The target is human T cell receptor beta variable 16, part of the receptor T cells use to recognize antigen. The site spans a face of beta strands and the neighboring loops, and the binder is an antibody Fv.

Target: EEVAQTPKHLVRGEGQKAKLYCAPIKGHSYVFWYQQVLKNEFKFLISFQNENVFDETGMPKERFSAKCLPNSPCSLEIQATKLEDSAVYFCASSQ

Starting design: VH: QVQLQQSGAELAKPGASVNLSCKASGYNIEIYALHWVKQRPGQGLEWIGYILAILGVISYNQQFKDKATLTADKSSSTAYMQLSRLTYEDSSVYYCARVTTVRGSNVGFMGVWGTGTTVTVSS VL: DVLMTQIPLSLPVSLGDQASISCRSSQNLLHSFGNNYLEWYLQKPGQSPKLLIYKGSNRASGVPDRFSGSGSGTDFTLKISRVEAEDLGVYYCFQALHEPYTFGSGTKLEIK

Predicted complex (target, then binder):
């Protein structure tokens, strides 16, 4: 099975809203969001099967939200970013 | 319930190879980093490396780069560590450990540990 | 490699005593985003290690509040306010910032 990754998104925790998009490969039903604070540190945030949340155990309790809609890119949104949110974010998709 | 079940004890001769398994239940093995840790008898713990299979990321402690090979098989929900060219210093208990995160936090740590596999290298 | 020095190596106690274990890192473990990448693990006899403290001071789920972690940067301390029999075993600090990740040498908590 093929796994695809989106371009990485740099977020700086400066109080602003960040909204990031992920366009999974057509035909992939799973989408995964990751936070990368260090080059070799990948923290799982949330996964979807189609538009439904599959596993959200890595999502911060506040300010973070994510959604996937039919025929639309998935999104991850961080309200009022803080220094601790500063990281590179990206998604991966798989069948 | 997330669990990691490791294969049974291994007896091997110097120069041989062994393949240790770590079977996951209760989660998708490929989406969380899985670490491997060595503990020699009566000694401390030593980090070997990790694999994050969905991203194709494997990282090794340089001391183990030519000793250990990490893989994962999604279909059997099992991760493997092959130890090659065994020496007496490879006699140890080997653990696999999955990164766990706290919901609402971007914090990961080795929160679920396997049962350990004892490898004994002797003539 | 980051050297993690634990003191003491052996800590004999009576039940009910306070215990204190020191861990010093040869490199700074405080990331510029404010987190200390320092963890504490307990390995009871015959068992796998178990996480007690993450990011220097946060107790893992199910860990009693008699365990507390403190410190920042290079100097960290694990305290047990009243030692119970179930607390006996070997305690390890672990740094998760600089690859290769490294454990301290361990502190054996044992009855006098």
């Amino acid at each position: 099975e093929e796994v695809a990754q989106t371009p990485k998104h740099l977020v700086r925790g400066e109080g602003q809203k960040a909204k990031l998009y992920c366009a999974p490969i057509k035909g992939h039903s799973y989408v995964f969001w990751y936070q990368q604070v260090l080059k070799n540190e990948f923290k799982f945030l949330i996964s979807f099967q189609n538009e439904n949340v599959f596993d959200e155990t890595g999502m911060p309790k506040e300010r973070f939200s994510a959604k996937c809609l039919p025929n639309s890119p998935c999104s991850l949104e961080i309200q009022a970013t803080k220094l601790e949110d500063s990281a590179v974010y990206f998604c991966a998709s798989s069948q | 319930q997330v669990q990691l079940q490791q294969s049974g004890a291994e007896l091997a001769k110097p120069g041989a190879s062994v393949n240790l398994s770590c079977k996951a239940s209760g989660y998708n093995i490929e989406i969380y980093a899985l670490h491997w840790v060595k503990q020699r008898p009566g000694q401390g713990l030593e980090w070997i490396g990790y694999i994050l299979a969905i991203l194709g990321v494997i990282s090794y402690n340089q001391q183990f780069k030519d000793k250990a090979t990490l893989t994962a098989d999604k279909s059997s929900s099992t991760a493997y560590m092959q130890l090659s060219r065994l020496t007496y210093e490879d006699s140890s208990v080997y653990y696999c450990a999955r990164v766990t995160t706290v919901r609402g936090s971007n914090v990961g740590f080795m929160g679920v540990w396997g049962t350990g596999t004892t490898v004994t290298v002797s003539s | 490699d980051v050297l993690m020095t634990q003191i003491p190596l052996s800590l004999p106690v009576s039940l009910g005593d306070q215990a204190s274990i020191s861990c010093r890192s040869s490199q700074n473990l405080l990331h510029s985003f404010g987190n200390n990448y320092l963890e504490w693990y307990l390995q009871k006899p015959g068992q796998s290690p178990k996480l007690l403290i993450y990011k220097g001071s946060n107790r893992a789920s199910g860990v009693p509040d008699r365990f507390s972690g403190s410190g920042s940067g290079t100097d960290f301390t694990l305290k047990i306010s009243r030692v119970e029999a179930e607390d006996l075993g070997v305690y390890y600090c672990f740094q998760a910032l600089h690859e290769p990740y490294t454990f301290g040498s361990g502190t054996k908590l044992e009855i006098k």

All structures and binding effects described here come from computer prediction, and none from laboratory measurement. Numbering is sequential along each chain. Binder residues are marked VH or VL, and unmarked residues belong to the target.

## VH 52, VH 106 and VL 32

VH L52 packs on target F42, VH N106 grazes Q35 and K43, and VL S32 has no steady contact. What happens with VH L52M, VH N106F and VL S32R together?

The design ranks worse than the start and cannot be placed confidently on the target. The longer or bulkier side chains may fit poorly, but no single mutation can be blamed.

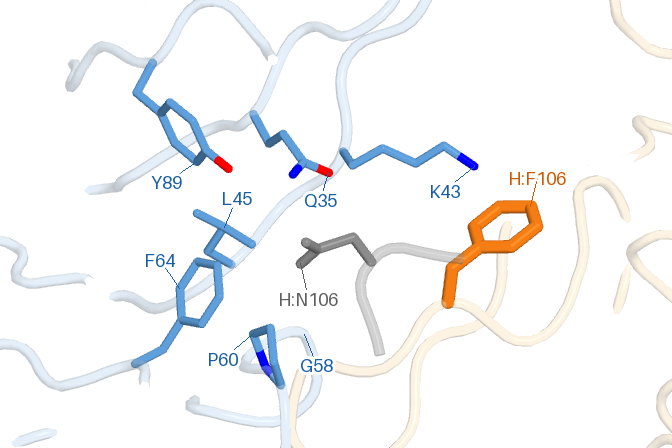
VH N106F, laid onto the earlier pose near Q35 and K43, with the old side chain gray, the new one orange and target residues blue. Only one of the repeated predictions is pictured each time, with dashes for its possible hydrogen bonds; a bond that most other predictions lack is treated as absent in the text.

## VH 31, VH 101 and VL 31

VH I31 rests on F32 and F44, and its backbone hydrogen-bonds to Y34. VH T101 brushes T57 and G58, while VL H31 packs on L38. How do VH I31L, VH T101N and VL H31D fare?

Predicted binding is weaker, with no reliable pose. A reshaped hydrophobic contact or a charge beside L38 could be responsible.

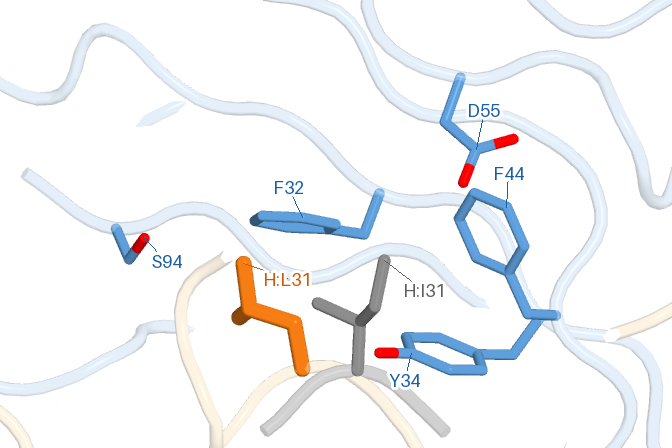
VH I31L with F32, Y34 and F44.

## VH 55

VH L55 nestles against Q5, Y34, F42 and F90. Does VH L55Y suit this largely aromatic patch?

Predicted affinity decreases, and the pose becomes uncertain. Tyrosine is probably too large or rigid for the space that leucine fills.

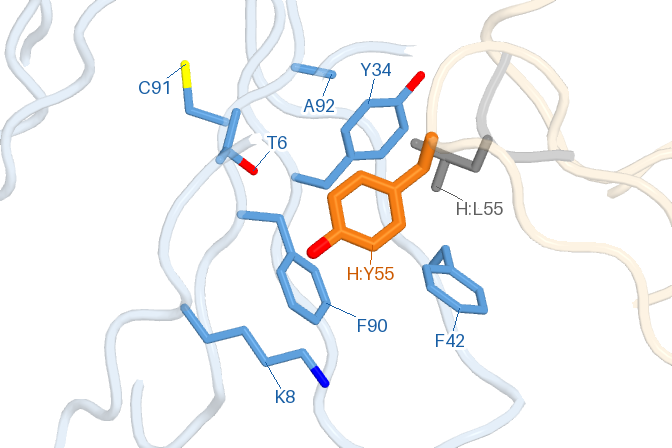
VH L55Y among Y34, F42 and F90.

## VL 37

VL Y37 packs on L38 and E41 and hydrogen-bonds to the latter. What does VL Y37D do?

Computed binding goes down, and no convincing complex emerges. Aspartate gives up the ring and would put a negative charge near acidic E41, both plausible costs.

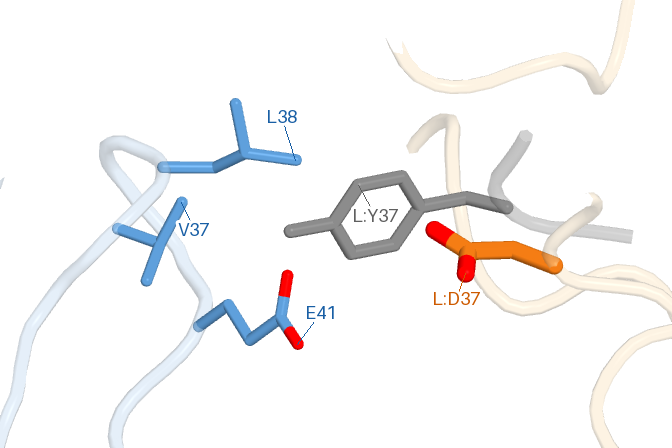
VL Y37D with V37, L38 and E41.

## VL 97

VL L97, in CDR-L3, lies against L38. How does VL L97F change the prediction?

Predicted affinity increases greatly, making this design the running best. The partner is still L38, so the contacts alone do not explain the gain, though a broad ring may cover that leucine more fully.

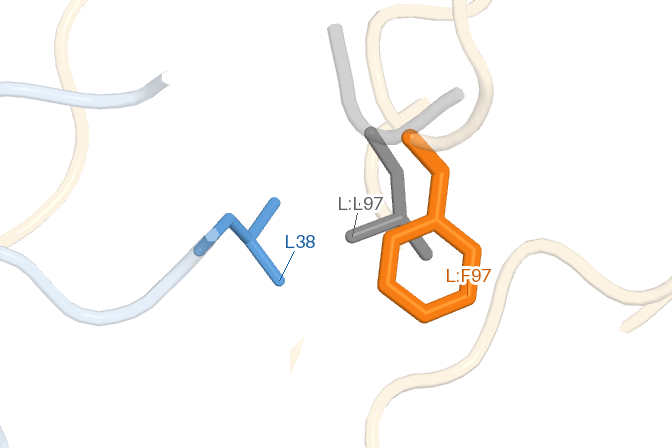
VL L97F beside L38.

## VH 32, VH 103 and VL 97

VH Y32 packs on F44 and hydrogen-bonds to T57. VH R103 lies against K61 despite their like charges, and VL F97 covers L38. What comes of combining VH Y32D, VH R103L and VL F97Y?

The design ranks far worse and lacks a trustworthy pose. Any relief of charge repulsion may be outweighed by losing the ring on F44 or adding a hydroxyl near L38.

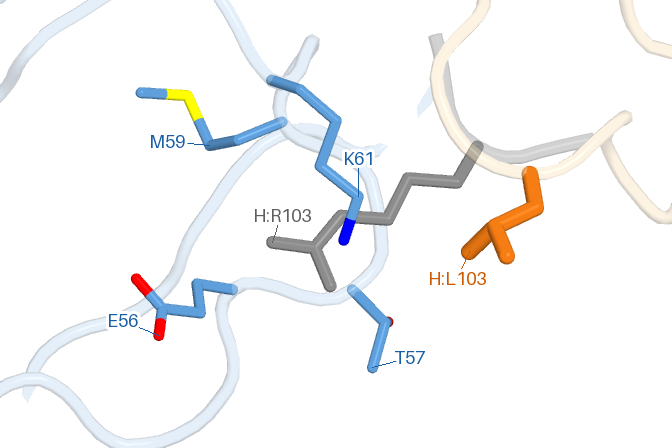
VH R103L with E56, T57, M59 and K61.

## VH 32

What if VH Y32G alone removes the side chain that meets F44 and T57?

Predicted binding is much weaker, and the placement is unreliable. Glycine can supply neither the packing nor the side-chain hydrogen bond, and it may also loosen CDR-H1.

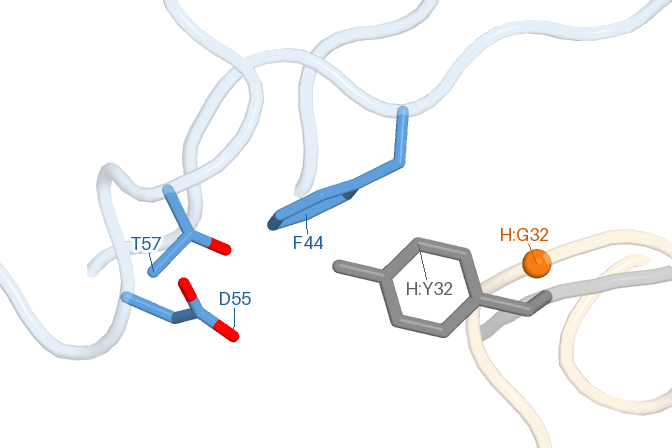
VH Y32G with F44, D55 and T57.

## VL 31 and VL 33

In the running best, VL H31 only skims V37 and L38, while VL F33 packs on L83 and S86. How do VL H31Y and VL F33L perform?

The pair outperforms the running best in silico and is carried forward. VL Y31 packs on L38, and VL L33 meets L83 and E84. Better coverage of L38 is a plausible reason, though either mutation could account for the gain.

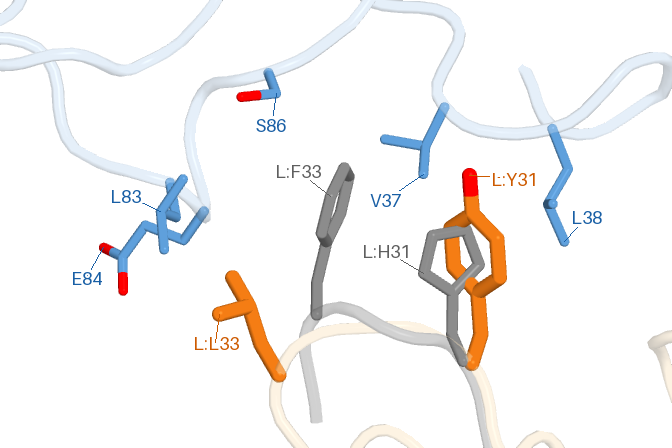
VL H31Y and VL F33L with V37, L38, L83 and E84.

## VH 101, VH 107 and VH 108

In CDR-H3, VH T101 packs on K43, while VH V107 and VH G108 make no lasting contact. What follows from VH T101V, VH V107S and VH G108Y?

Computed binding goes up, and all three join the running best. VH V101 stays on K43, which VH S107 grazes and VH S105 now engages through a backbone hydrogen bond. VH Y108 packs along E41, F42 and K43 and hydrogen-bonds to the F42 backbone. That added surface probably helps, although this design cannot separate the contributions.

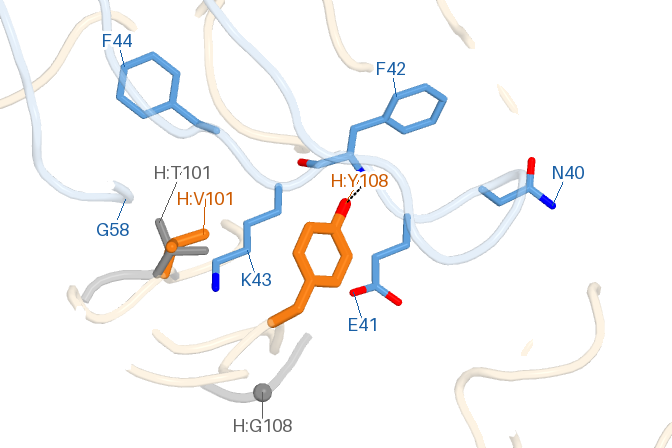
VH T101V and VH G108Y with E41, F42 and K43.

## VH 107, VH 108 and VL 31

VH S107 brushes K43, VH Y108 spans E41 to K43, and VL Y31 now covers V37 and L38. What is the effect of VH S107D, VH Y108Q and VL Y31D?

Predicted affinity decreases. VH Q108 keeps the bond to the F42 backbone but packs only on K43, which VH D107 hardly reaches. VL D31 has no steady partner, and VL Y37 lets go of E41. Despite small gains elsewhere, these polar groups apparently cannot replace the rings' packing.

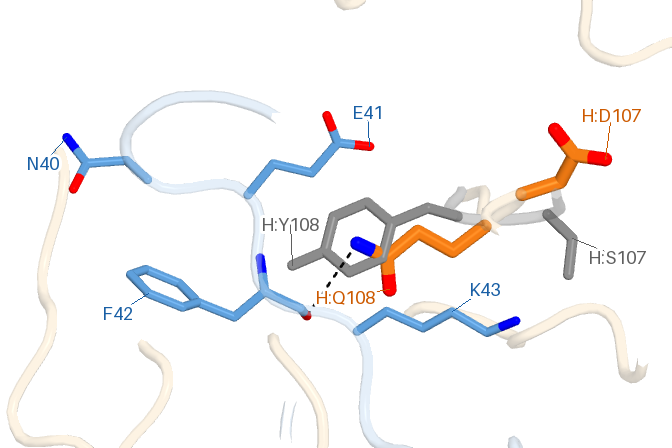
VH S107D and VH Y108Q with E41, F42 and K43.

## VH 32 and arginine

VH Y32 now touches just F44. How does VH Y32R compare?

It underperforms the running best in silico. Arginine still packs on F44 and adds a hydrogen bond to T57, so the contacts do not explain the decline. A flexible, charged chain may simply match F44 less well than a ring does.

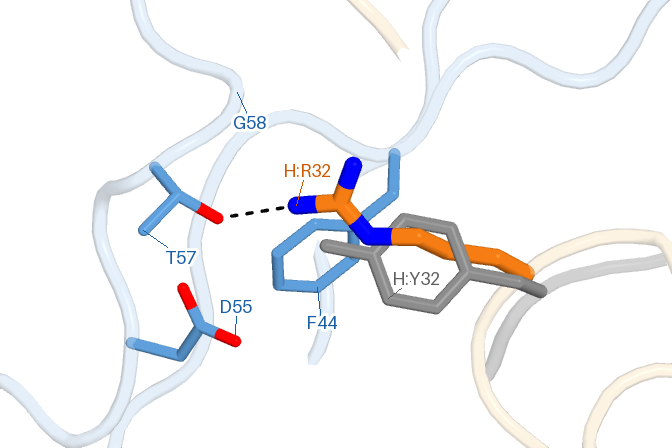
VH Y32R with F44, D55 and T57.

## VH 31 and VH 55

VH I31 still sits on F32 and F44. VH L55 packs on Q5, Y34, F42 and F90, and its backbone now hydrogen-bonds to Q5. How do VH I31L and VH L55Y behave in this setting?

Computed binding drops sharply, leaving no dependable pose. This agrees with the earlier result for VH L55Y alone, while the share due to VH I31L remains unknown.

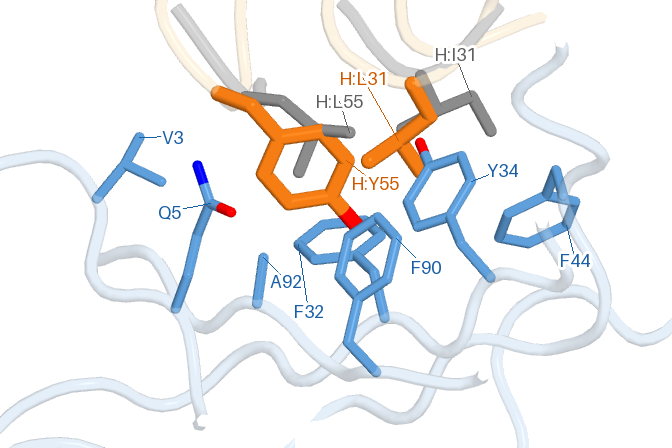
VH I31L and VH L55Y, laid onto the earlier pose near F32, Y34, F44 and F90.

## VH 108 and VL 99

VH Y108 lies along E41 to K43, and VL E99 both packs on and hydrogen-bonds to N40. Where do VH Y108S and VL E99T leave the design?

It ranks worse. VH S108 scarcely reaches E41, and VL T99 touches N40 without the hydrogen bond. New contacts elsewhere, including a backbone bond from VH V102 to K43, seem not to compensate for the shorter side chains.

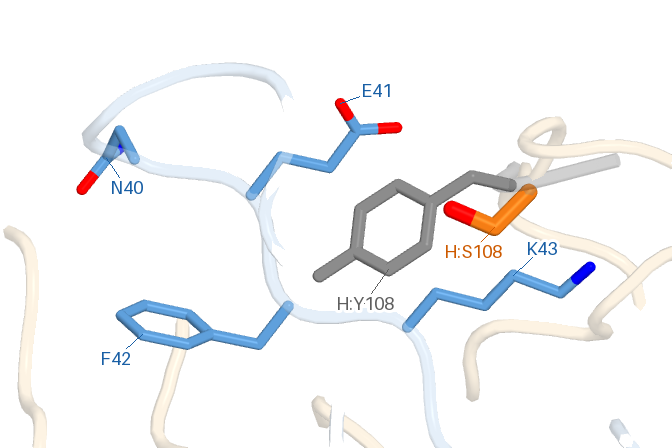
VH Y108S with E41, F42 and K43.

## VH 103

VH R103 packs on K61 and hydrogen-bonds to the backbones of T57 and M59. What does VH R103P bring?

Predicted binding is essentially unchanged, and the running best stays. Proline trades those contacts for packing on G58. Perhaps the arginine's bonds are offset by repulsion from K61, or proline compensates by stiffening the loop.

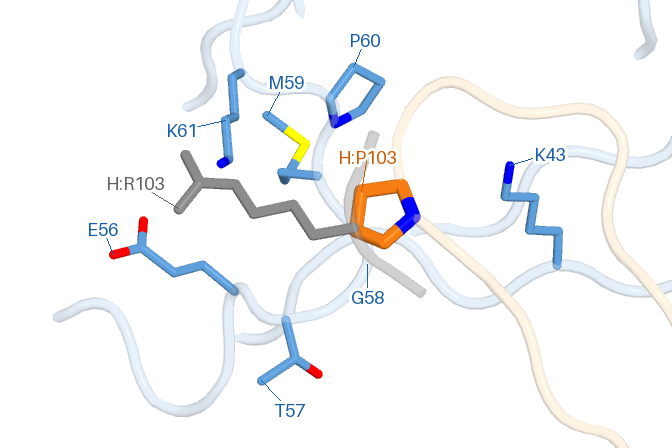
VH R103P with T57, G58, M59 and K61.

## VH 52

VH L52, in CDR-H2, rests on F42. How does the smaller side chain of VH L52V fare?

Predicted binding is stronger, so this becomes the running best. Valine keeps the F42 contact, while VH Y50 and VL Y101 gain hydrogen bonds to the backbone of N40 and to N40, respectively. VH L55 loses its packing on Q5, and VL Y37 its bond to E41. The compact side chain may let the Fv settle differently around N40.

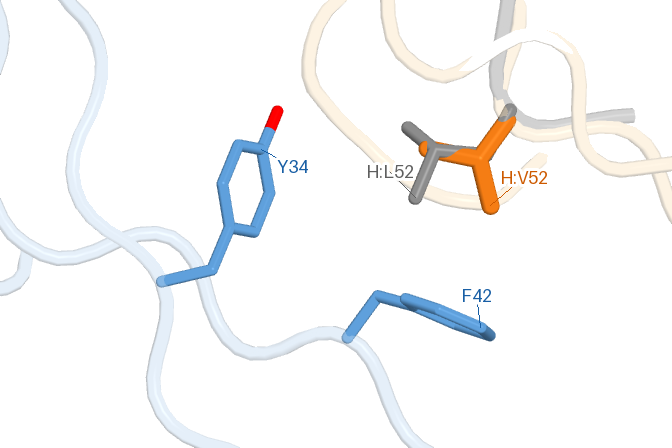
VH L52V with Y34 and F42.

## VH 32 and VH 108

VH Y32 packs on F44, and VH Y108 on the adjacent stretch from E41 to K43. What happens with VH Y32I and VH Y108S?

Predicted affinity decreases steeply. VH I32 makes only glancing contact with F44, as does VH S108 with E41. Losing both rings probably leaves this stretch poorly covered, and isoleucine's hydrophobicity does not preserve the packing.

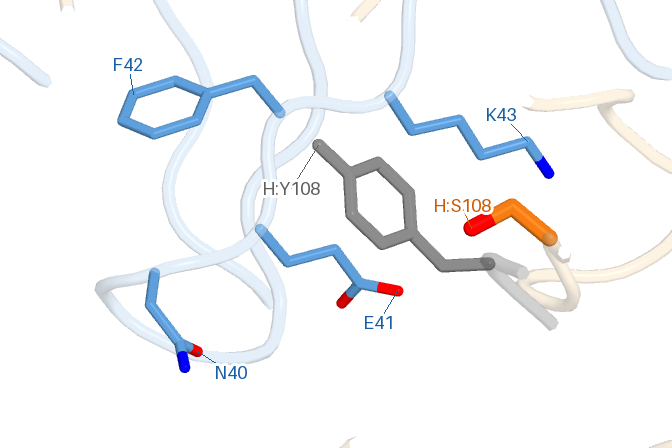
VH Y108S with N40, E41, F42 and K43.

## VL 99

VL E99 packs on N40 and hydrogen-bonds to it. What does VL E99Q, which keeps the size but removes the charge, do?

Computed binding goes down. Like threonine earlier, glutamine touches N40 without the hydrogen bond, and VL Y101 also stops packing there. A carboxylate is likely the better acceptor for this asparagine's amide.

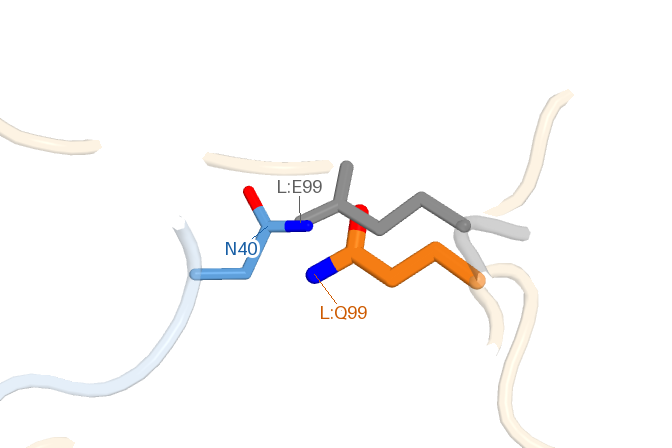
VL E99Q beside N40.

## What the predictions favor

The best design overall carries VH L52V, VH T101V, VH V107S and VH G108Y, together with VL H31Y, VL F33L and VL L97F. It ranks far better than the start, and its interface is predicted with confidence.

Final design: VH: QVQLQQSGAELAKPGASVNLSCKASGYNIEIYALHWVKQRPGQGLEWIGYIVAILGVISYNQQFKDKATLTADKSSSTAYMQLSRLTYEDSSVYYCARVTVVRGSNSYFMGVWGTGTTVTVSS VL: DVLMTQIPLSLPVSLGDQASISCRSSQNLLYSLGNNYLEWYLQKPGQSPKLLIYKGSNRASGVPDRFSGSGSGTDFTLKISRVEAEDLGVYYCFQAFHEPYTFGSGTKLEIK

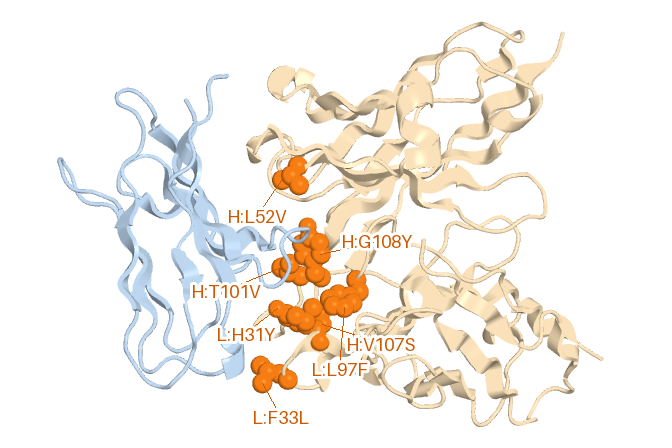
The final complex, with the target pale blue, the binder pale orange and the side chains that differ from the start as orange spheres.

On the hydrophobic face formed by F32, Y34, F42, F44 and F90, the predictions favor compact aliphatic side chains: valine at VH 52 and leucine at VH 55, alongside the original VH I31, VH I54 and VH V57. Tyrosine at VH 32 does better against F44 than any replacement tried.

Along the stretch from V37 to K43, they favor aromatic rings. VL F97, VL Y31 and VL Y37 gather around L38, and VH Y108 covers E41 to K43, although the evidence for VL Y31 and VH Y108 comes only from combined mutations. N40 is best served by hydrogen-bonding partners, namely VL E99, VL Y101 and VH Y50. VH 103 appears more forgiving, accepting arginine or proline.

The predictions argue against tyrosine at VH 55, aspartate near L38 and E41, a neutral residue at VL 99, and trading the contacting rings at VH 32 and VH 108 for smaller or more flexible side chains.